# A nanobody against the helical face of a Carnobacterium DUF3958 protein

The binder covered a surface formed by two helical stretches of a DUF3958 domain-containing protein from Carnobacterium, where tyrosines lay among acidic and basic side chains. All structures and binding effects described here were computed, and none is an experimental result.

Target sequence: MGQQSRIDELQEQLRNITEDRYQTETDLRKLEQNTNDVQSIFQRVQHLFNEMSETWRKGEMSGQIANLQQETLHQQKGYLHDSEQDYEELQKKKKTLRDKEDELYYQKLTLSRKEQTHGH

Starting nanobody: QVQLVETGGGLVQAGGSLRLSCAASGNTDSIFIMGWYRQAPGKQRELVAAITSSGSTDYADSVQGRFTISRDNAKNAVYLQMNSLTPEDTAVYFCNAKVPDEYIPGGLVDYWGQGTQVTVSS

Predicted starting complex, target first:
Amino acid sequence: MGQQSRIDELQEQLRNITEDRYQTETDLRKLEQNTNDVQSIFQRVQHLFNEMSETWRKGEMSGQIANLQQETLHQQKGYLHDSEQDYEELQKKKKTLRDKEDELYYQKLTLSRKEQTHGH
Amino acid sequence: QVQLVETGGGLVQAGGSLRLSCAASGNTDSIFIMGWYRQAPGKQRELVAAITSSGSTDYADSVQGRFTISRDNAKNAVYLQMNSLTPEDTAVYFCNAKVPDEYIPGGLVDYWGQGTQVTVSS
């Protein structure tokens, strides 16, 4: 297989890896947007529970409101933990793809320079 | 989207040394390769040295062992240390950055600085 065939293989690999990195970057943007949206919902729910707690400070409802508020805080904590893990995994994937792109671009640059030096 | 500014050119005697600097601004996170090219009067622009974001380097045969390229990712800057200069090194030196092509996956687009003159007197 000649040097031009090797350059063509590198270009195909670069195309595929670059497309995967672009998709990973899109996934990161979606995750960040979704995390912000969900956190906004939790903030509005927490505000609602605070208003309910003031309205029913005494009576049977005050205990039920406190229980629901605690469950909601627990769900928020679980969501944040999962979101942080997903973010870390996507960032690691992005870095791996970027490092592979750097390696392949370097190989392509080196092969192209050798071809020009031979004067072919 | 990427701007490159060279500094450090000038006049130096044969056997001397000079250090070129290039600062990148704009969308610098997307830069895969930075480097230096040179063009003497009446000649084609040629690669002098290149460096990847991971630190892998490539040098023209005519400068191997005399020139050293380095990169400071925190400052988005690249440097070319030129030692044992000869009159044949006289040229305009251009900073270069290679960024992924938005429309052709796996392709690169070149950005260039305005160039800085290096003159080596005998």

Numbering is sequential along each chain rather than by an antibody scheme. At the start, the nanobody's CDR1 lay against target R98, E101 and Y105, and CDR2 against D102, Y106 and R113. CDR3 reached from Y105 across to R15, T18 and E19 on the other stretch. Mutations always refer to the binder, and each mutant was compared with the baseline, the best design up to that point.

## CDR2 along target Y106 and R113

T57I left predicted binding essentially unchanged and was not kept. This CDR2 residue hydrogen-bonded to target Y106 through its backbone, which isoleucine did just as threonine had.

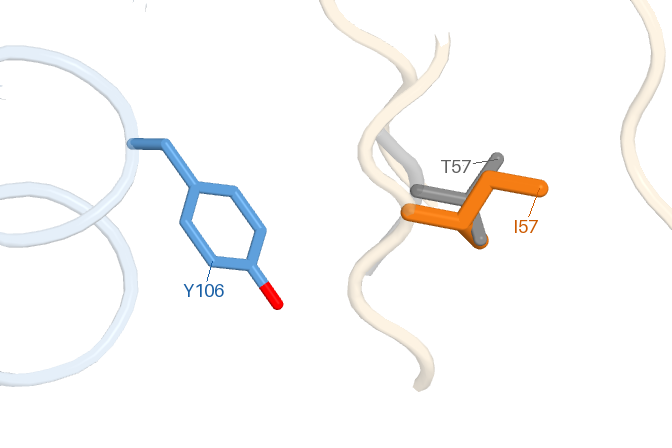
T57I beside target Y106, with the old side chain in gray, the new one in orange and target residues in blue. Here and below, any dashes link polar atoms that lie close in one sampled model; the text counts only contacts that most of the models share.

With T52A, also in CDR2, the modelled interaction became much weaker. Threonine had rested against target Y106, whereas the alanine mutant could not be placed reliably. Losing the hydroxyl may have mattered, though the contacts did not establish why.

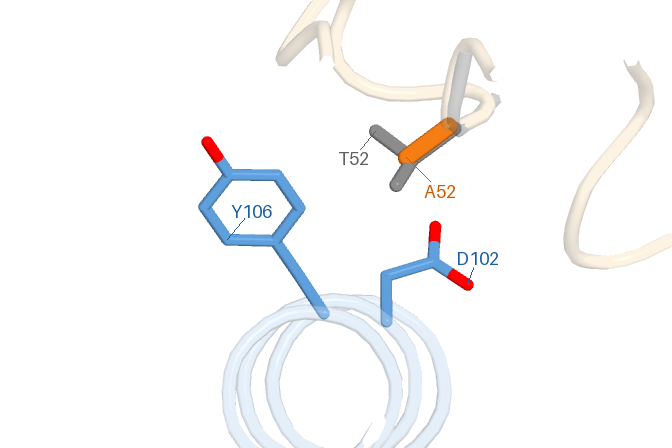
T52A laid onto the earlier pose, with target D102 and Y106.

T52N/D101R was computed to be unfavorable. It replaced the same threonine with a larger amide and reversed the charge of a CDR3 residue that had only grazed target Y22. The resulting pose was uncertain, and neither mutation could be singled out.

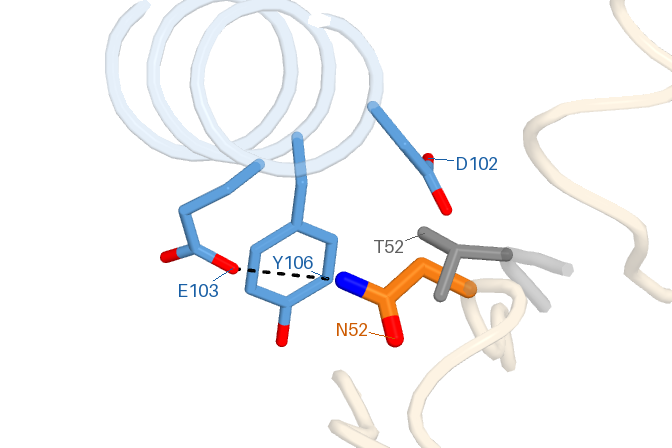
T52N with target D102, E103 and Y106.

D58E sharply reduced predicted binding. The CDR2 aspartate had lain against target R113 and formed a salt bridge with it. Glutamate preserved the charge but gave no dependable pose, suggesting that the site needed the shorter side chain.

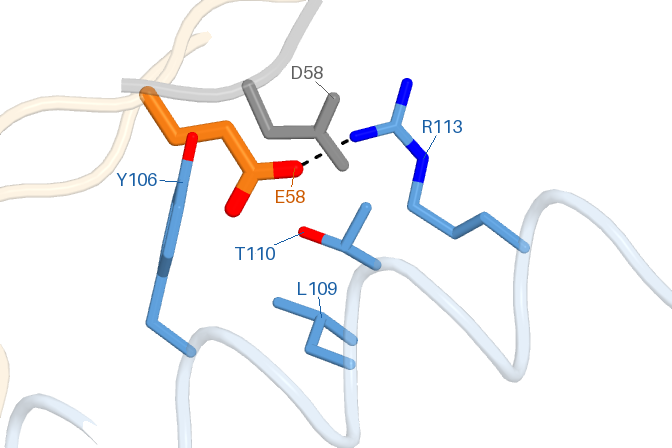
D58E with target Y106, L109, T110 and R113.

## CDR1 and CDR3 around target Y105

F32L/L108Q was predicted to diminish binding. Binder F32 in CDR1 had covered target R98, E101 and Y105, while L108 in CDR3 also leaned on Y105. Removing a ring and making the leucine polar may have loosened this packing, but the mutant's placement was too uncertain to tell.

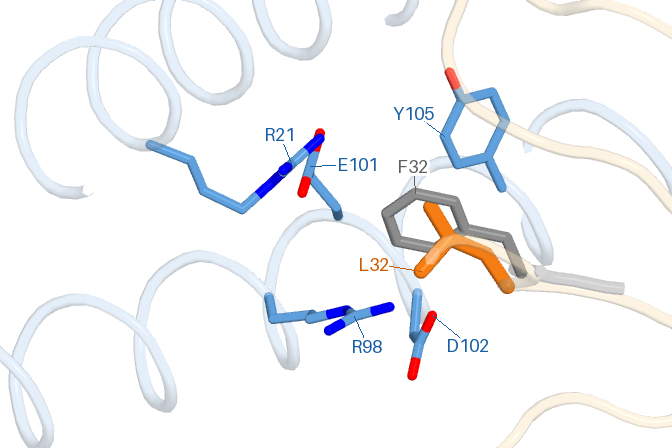
F32L with target R21, R98, E101, D102 and Y105.

P100Y weakened the modelled interaction. The CDR3 proline had made only glancing contact with target R21 and Y22, and no clear binding position emerged with tyrosine. The bulky ring may have fitted poorly there.

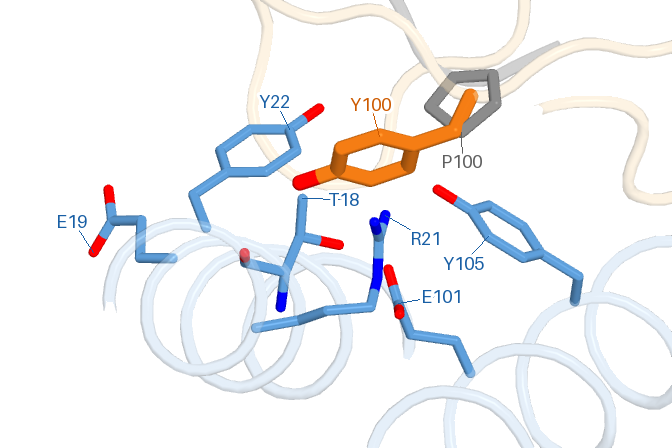
P100Y laid onto the earlier pose, with target residues including R21, Y22 and Y105.

Predicted binding also fell with P105E/L108W. Binder P105 had sat against target R15, T18 and E19, and L108 against Y105. The mutant exchanged a rigid loop residue for a flexible acid and enlarged the leucine, and its unreliable pose left the cause unresolved.

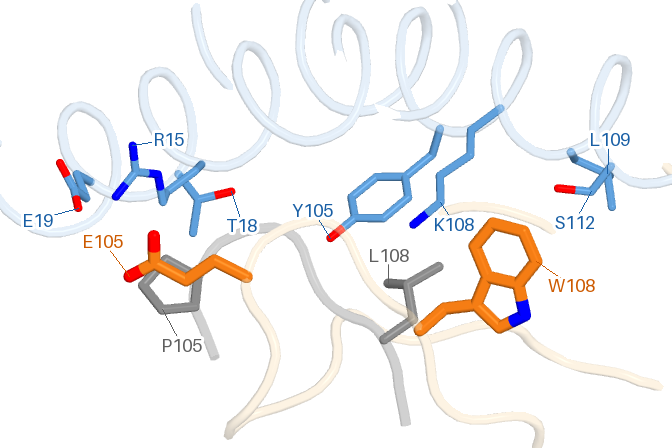
P105E/L108W with target residues including R15, T18, E19 and Y105.

F32Y made no appreciable difference to predicted binding, so the starting design remained the baseline. Tyrosine kept the ring's packing and added hydrogen bonds to target R21, R98 and E101. Binder D101 gained a backbone hydrogen bond to target Y22, while binder I31 lost its own to R98. The added polar contacts brought no evident net benefit.

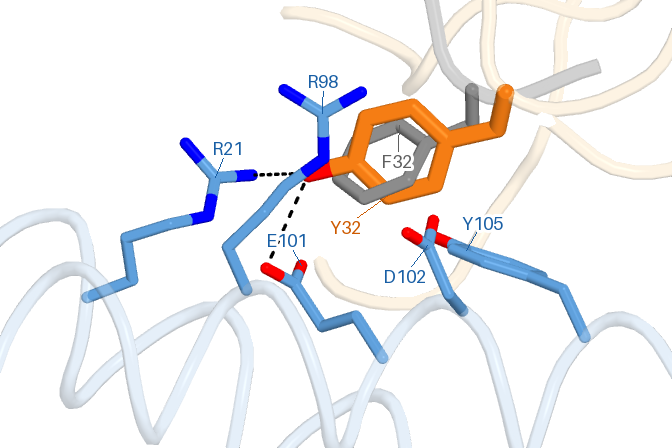
F32Y with target R21, R98, E101, D102 and Y105.

## The loops flanking target Y105 and Y106

S56N improved predicted binding and became the baseline. In CDR2, asparagine lay against target Y106 as serine had, while binder G106 lost its backbone hydrogen bonds to target Q11 and Y105. The amide may have covered the ring better, but the contacts offered no clear explanation.

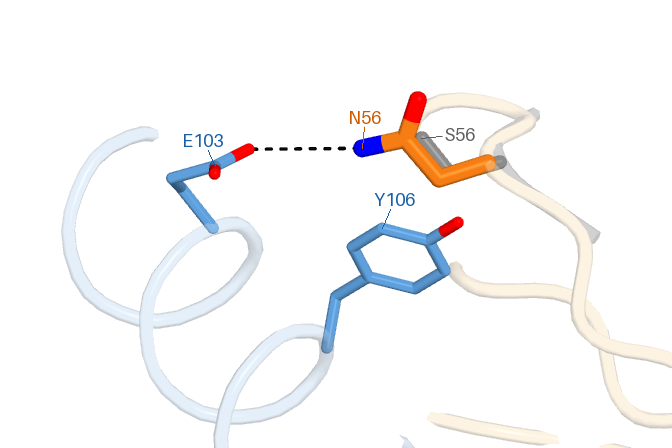
S56N with target E103 and Y106.

G106N/L108D was unfavorable in the model, and the binder adopted a different pose. Binder G106 had skimmed both helical stretches, whereas N106 lay against target R98 and hydrogen-bonded to D102. Binder D108 traded leucine's packing on target Y105 for a salt bridge to R21, close to the like-charged E101. These new contacts apparently did not compensate for the original arrangement.

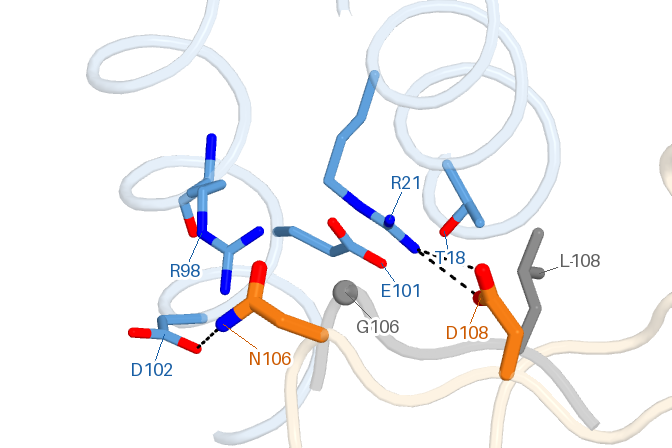
G106N/L108D with target residues including R21, R98, E101 and D102, and the old binder laid onto the new pose.

## The target's charged patch and its neighbors

F32R was predicted to boost binding and was carried forward alongside S56N. Like phenylalanine, arginine packed against target R98 and Y105, but it also formed salt bridges with E101 and D102. Binder G106 gained a backbone hydrogen bond to target T18. Pairing with the acids probably outweighed both the nearby positive charge of target R21 and the loss of backbone hydrogen bonds from binder D29 and I31 to R98.

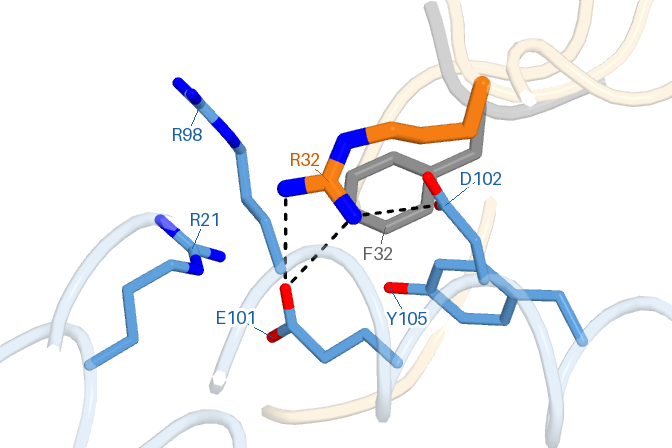
F32R with target R21, R98, E101, D102 and Y105.

D101L/L108Y greatly reduced predicted binding. In CDR3, it removed an acid at the fringe of target Y22 and put a larger ring in place of the leucine against target Y105. No trustworthy pose resulted, and either change could have been responsible.

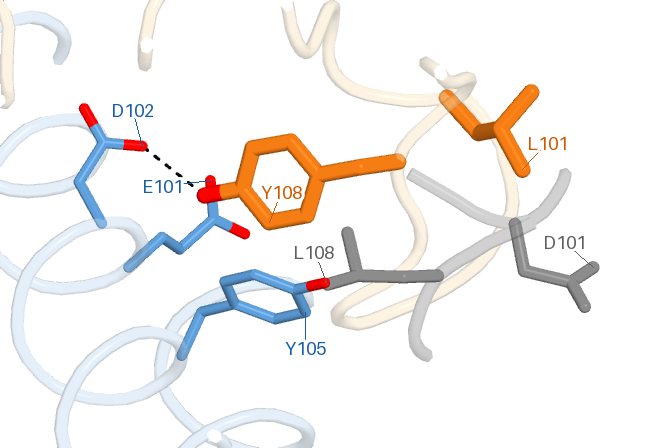
D101L/L108Y with target E101, D102 and Y105.

With T52S, predicted binding was about unchanged, and threonine was retained. Serine gave up the packing on target Y106 and made no consistent target contact. Set beside the alanine result on the earlier baseline, this suggested that a small hydroxyl side chain mattered more than the packing, perhaps by supporting the loop's shape.

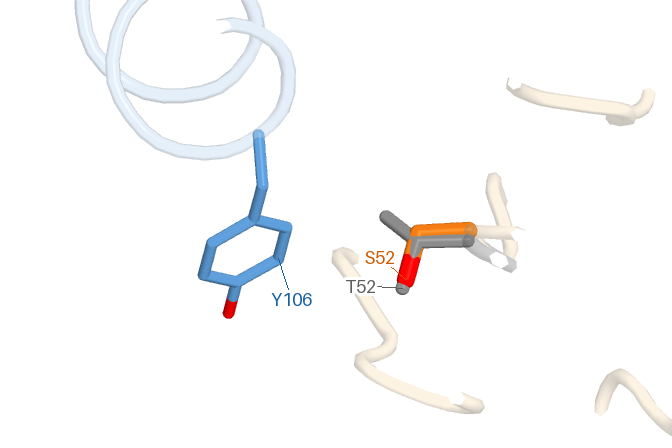
T52S beside target Y106.

R32K/D58F was computed to be strongly unfavorable. It altered the binder's salt-bridging partners for both target E101/D102 and target R113, and the complex could not be modelled with confidence. Since even glutamate had fared badly at binder position 58, phenylalanine was a plausible cause, but lysine was never tested alone.

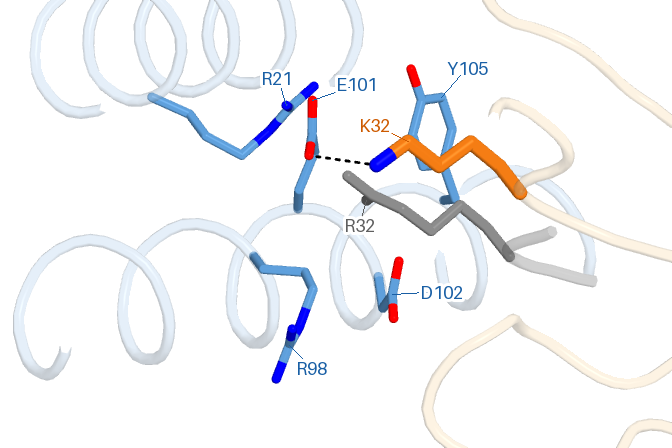
R32K with target R21, R98, E101, D102 and Y105.

The modelled interaction grew stronger with T57I/P100E, and both mutations entered the baseline. Where proline had scarcely reached the target, binder E100 formed salt bridges with R21 and R98. Binder I57 lost the backbone hydrogen bond to target Y106 and only brushed it. Because T57I alone had been neutral earlier, the glutamate probably supplied the gain.

Other contacts rearranged too. Binder R32 gained packing on target E101 and a hydrogen bond to the R98 backbone, and framework R45 made a backbone hydrogen bond to target Q116. Binder I33 came away from target Y105 and L109, and T52 from Y106.

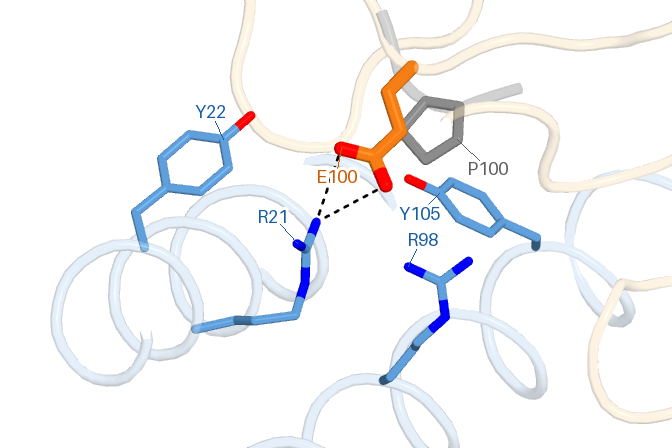
P100E with target R21, Y22, R98 and Y105.

## CDR2 and CDR3 beside target D102

N56H had little effect on predicted binding and was not adopted. Histidine kept asparagine's contact with target Y106, extended the packing to D102 and E103, and hydrogen-bonded to E103. As with F32Y, a wider set of contacts gave no clear advantage.

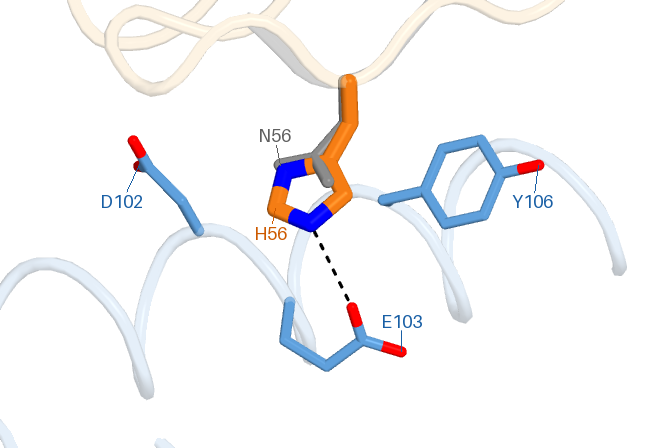
N56H with target D102, E103 and Y106.

G107Y/L108R made the modelled interaction far weaker. Binder G107 had lightly touched target Q11 and Y105, but tyrosine found no steady partner. Binder R108 stayed against target Y105 and added a salt bridge to D102. The pose shifted, bringing binder S54 onto target D99 and binder K98 onto Y105. Meanwhile, binder R32 lost its packing on target E101 and Y105, R45 lost its bond to Q116, and binder E100 approached the like-charged target E101. This disruption probably cost more than the new contacts provided.

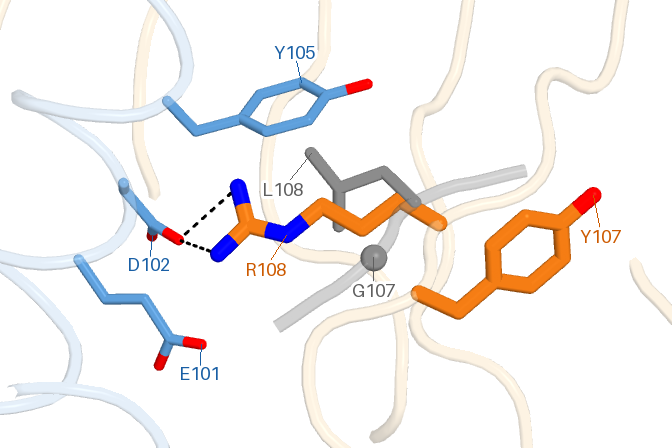
G107Y/L108R with target E101, D102 and Y105, and the old binder laid onto the new pose.

## What the target favored

The best design carried F32R/S56N/T57I/P100E. Its predicted binding was much improved over the start, although the interface was modelled with only moderate confidence.

Final nanobody: QVQLVETGGGLVQAGGSLRLSCAASGNTDSIRIMGWYRQAPGKQRELVAAITSSGNIDYADSVQGRFTISRDNAKNAVYLQMNSLTPEDTAVYFCNAKVEDEYIPGGLVDYWGQGTQVTVSS

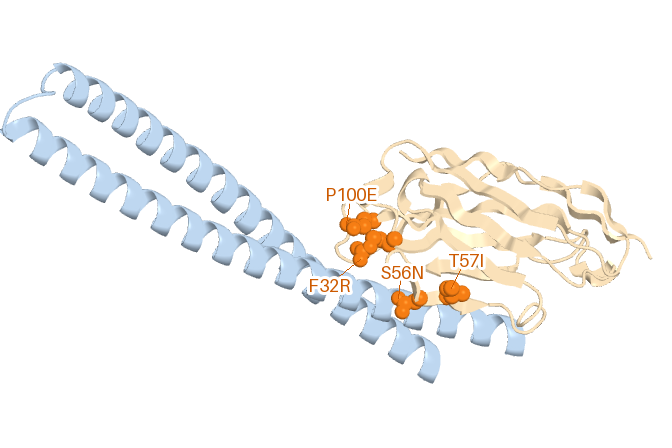
The final complex, with the target in pale blue, the binder in pale orange and the side chains that differ from the start as orange spheres.

The predictions favored complementary charges across the target's mixed patch: arginine at binder position 32 for target E101 and D102, and glutamate at 100 for target R21 and R98. Target R113 paired with binder D58 and D61, and aspartate was preferred over glutamate at 58. In CDR2, the model favored threonine or serine at 52 and asparagine or histidine at 56, against target Y106. Binder S53 and S54 supplied hydrogen bonds to target D102, while position 57 accepted threonine or isoleucine.

In CDR3, the favored design kept P105 against target R15, T18, E19 and Y22, glycines at 106 and 107, and L108 against target Y105. Every mutant that replaced L108 reduced predicted binding, though each carried a second mutation, so leucine's own contribution remained unproven. The predictions argued against alanine at 52, tyrosine at 100, and CDR3 changes that gained a salt bridge while displacing the binder from its pose.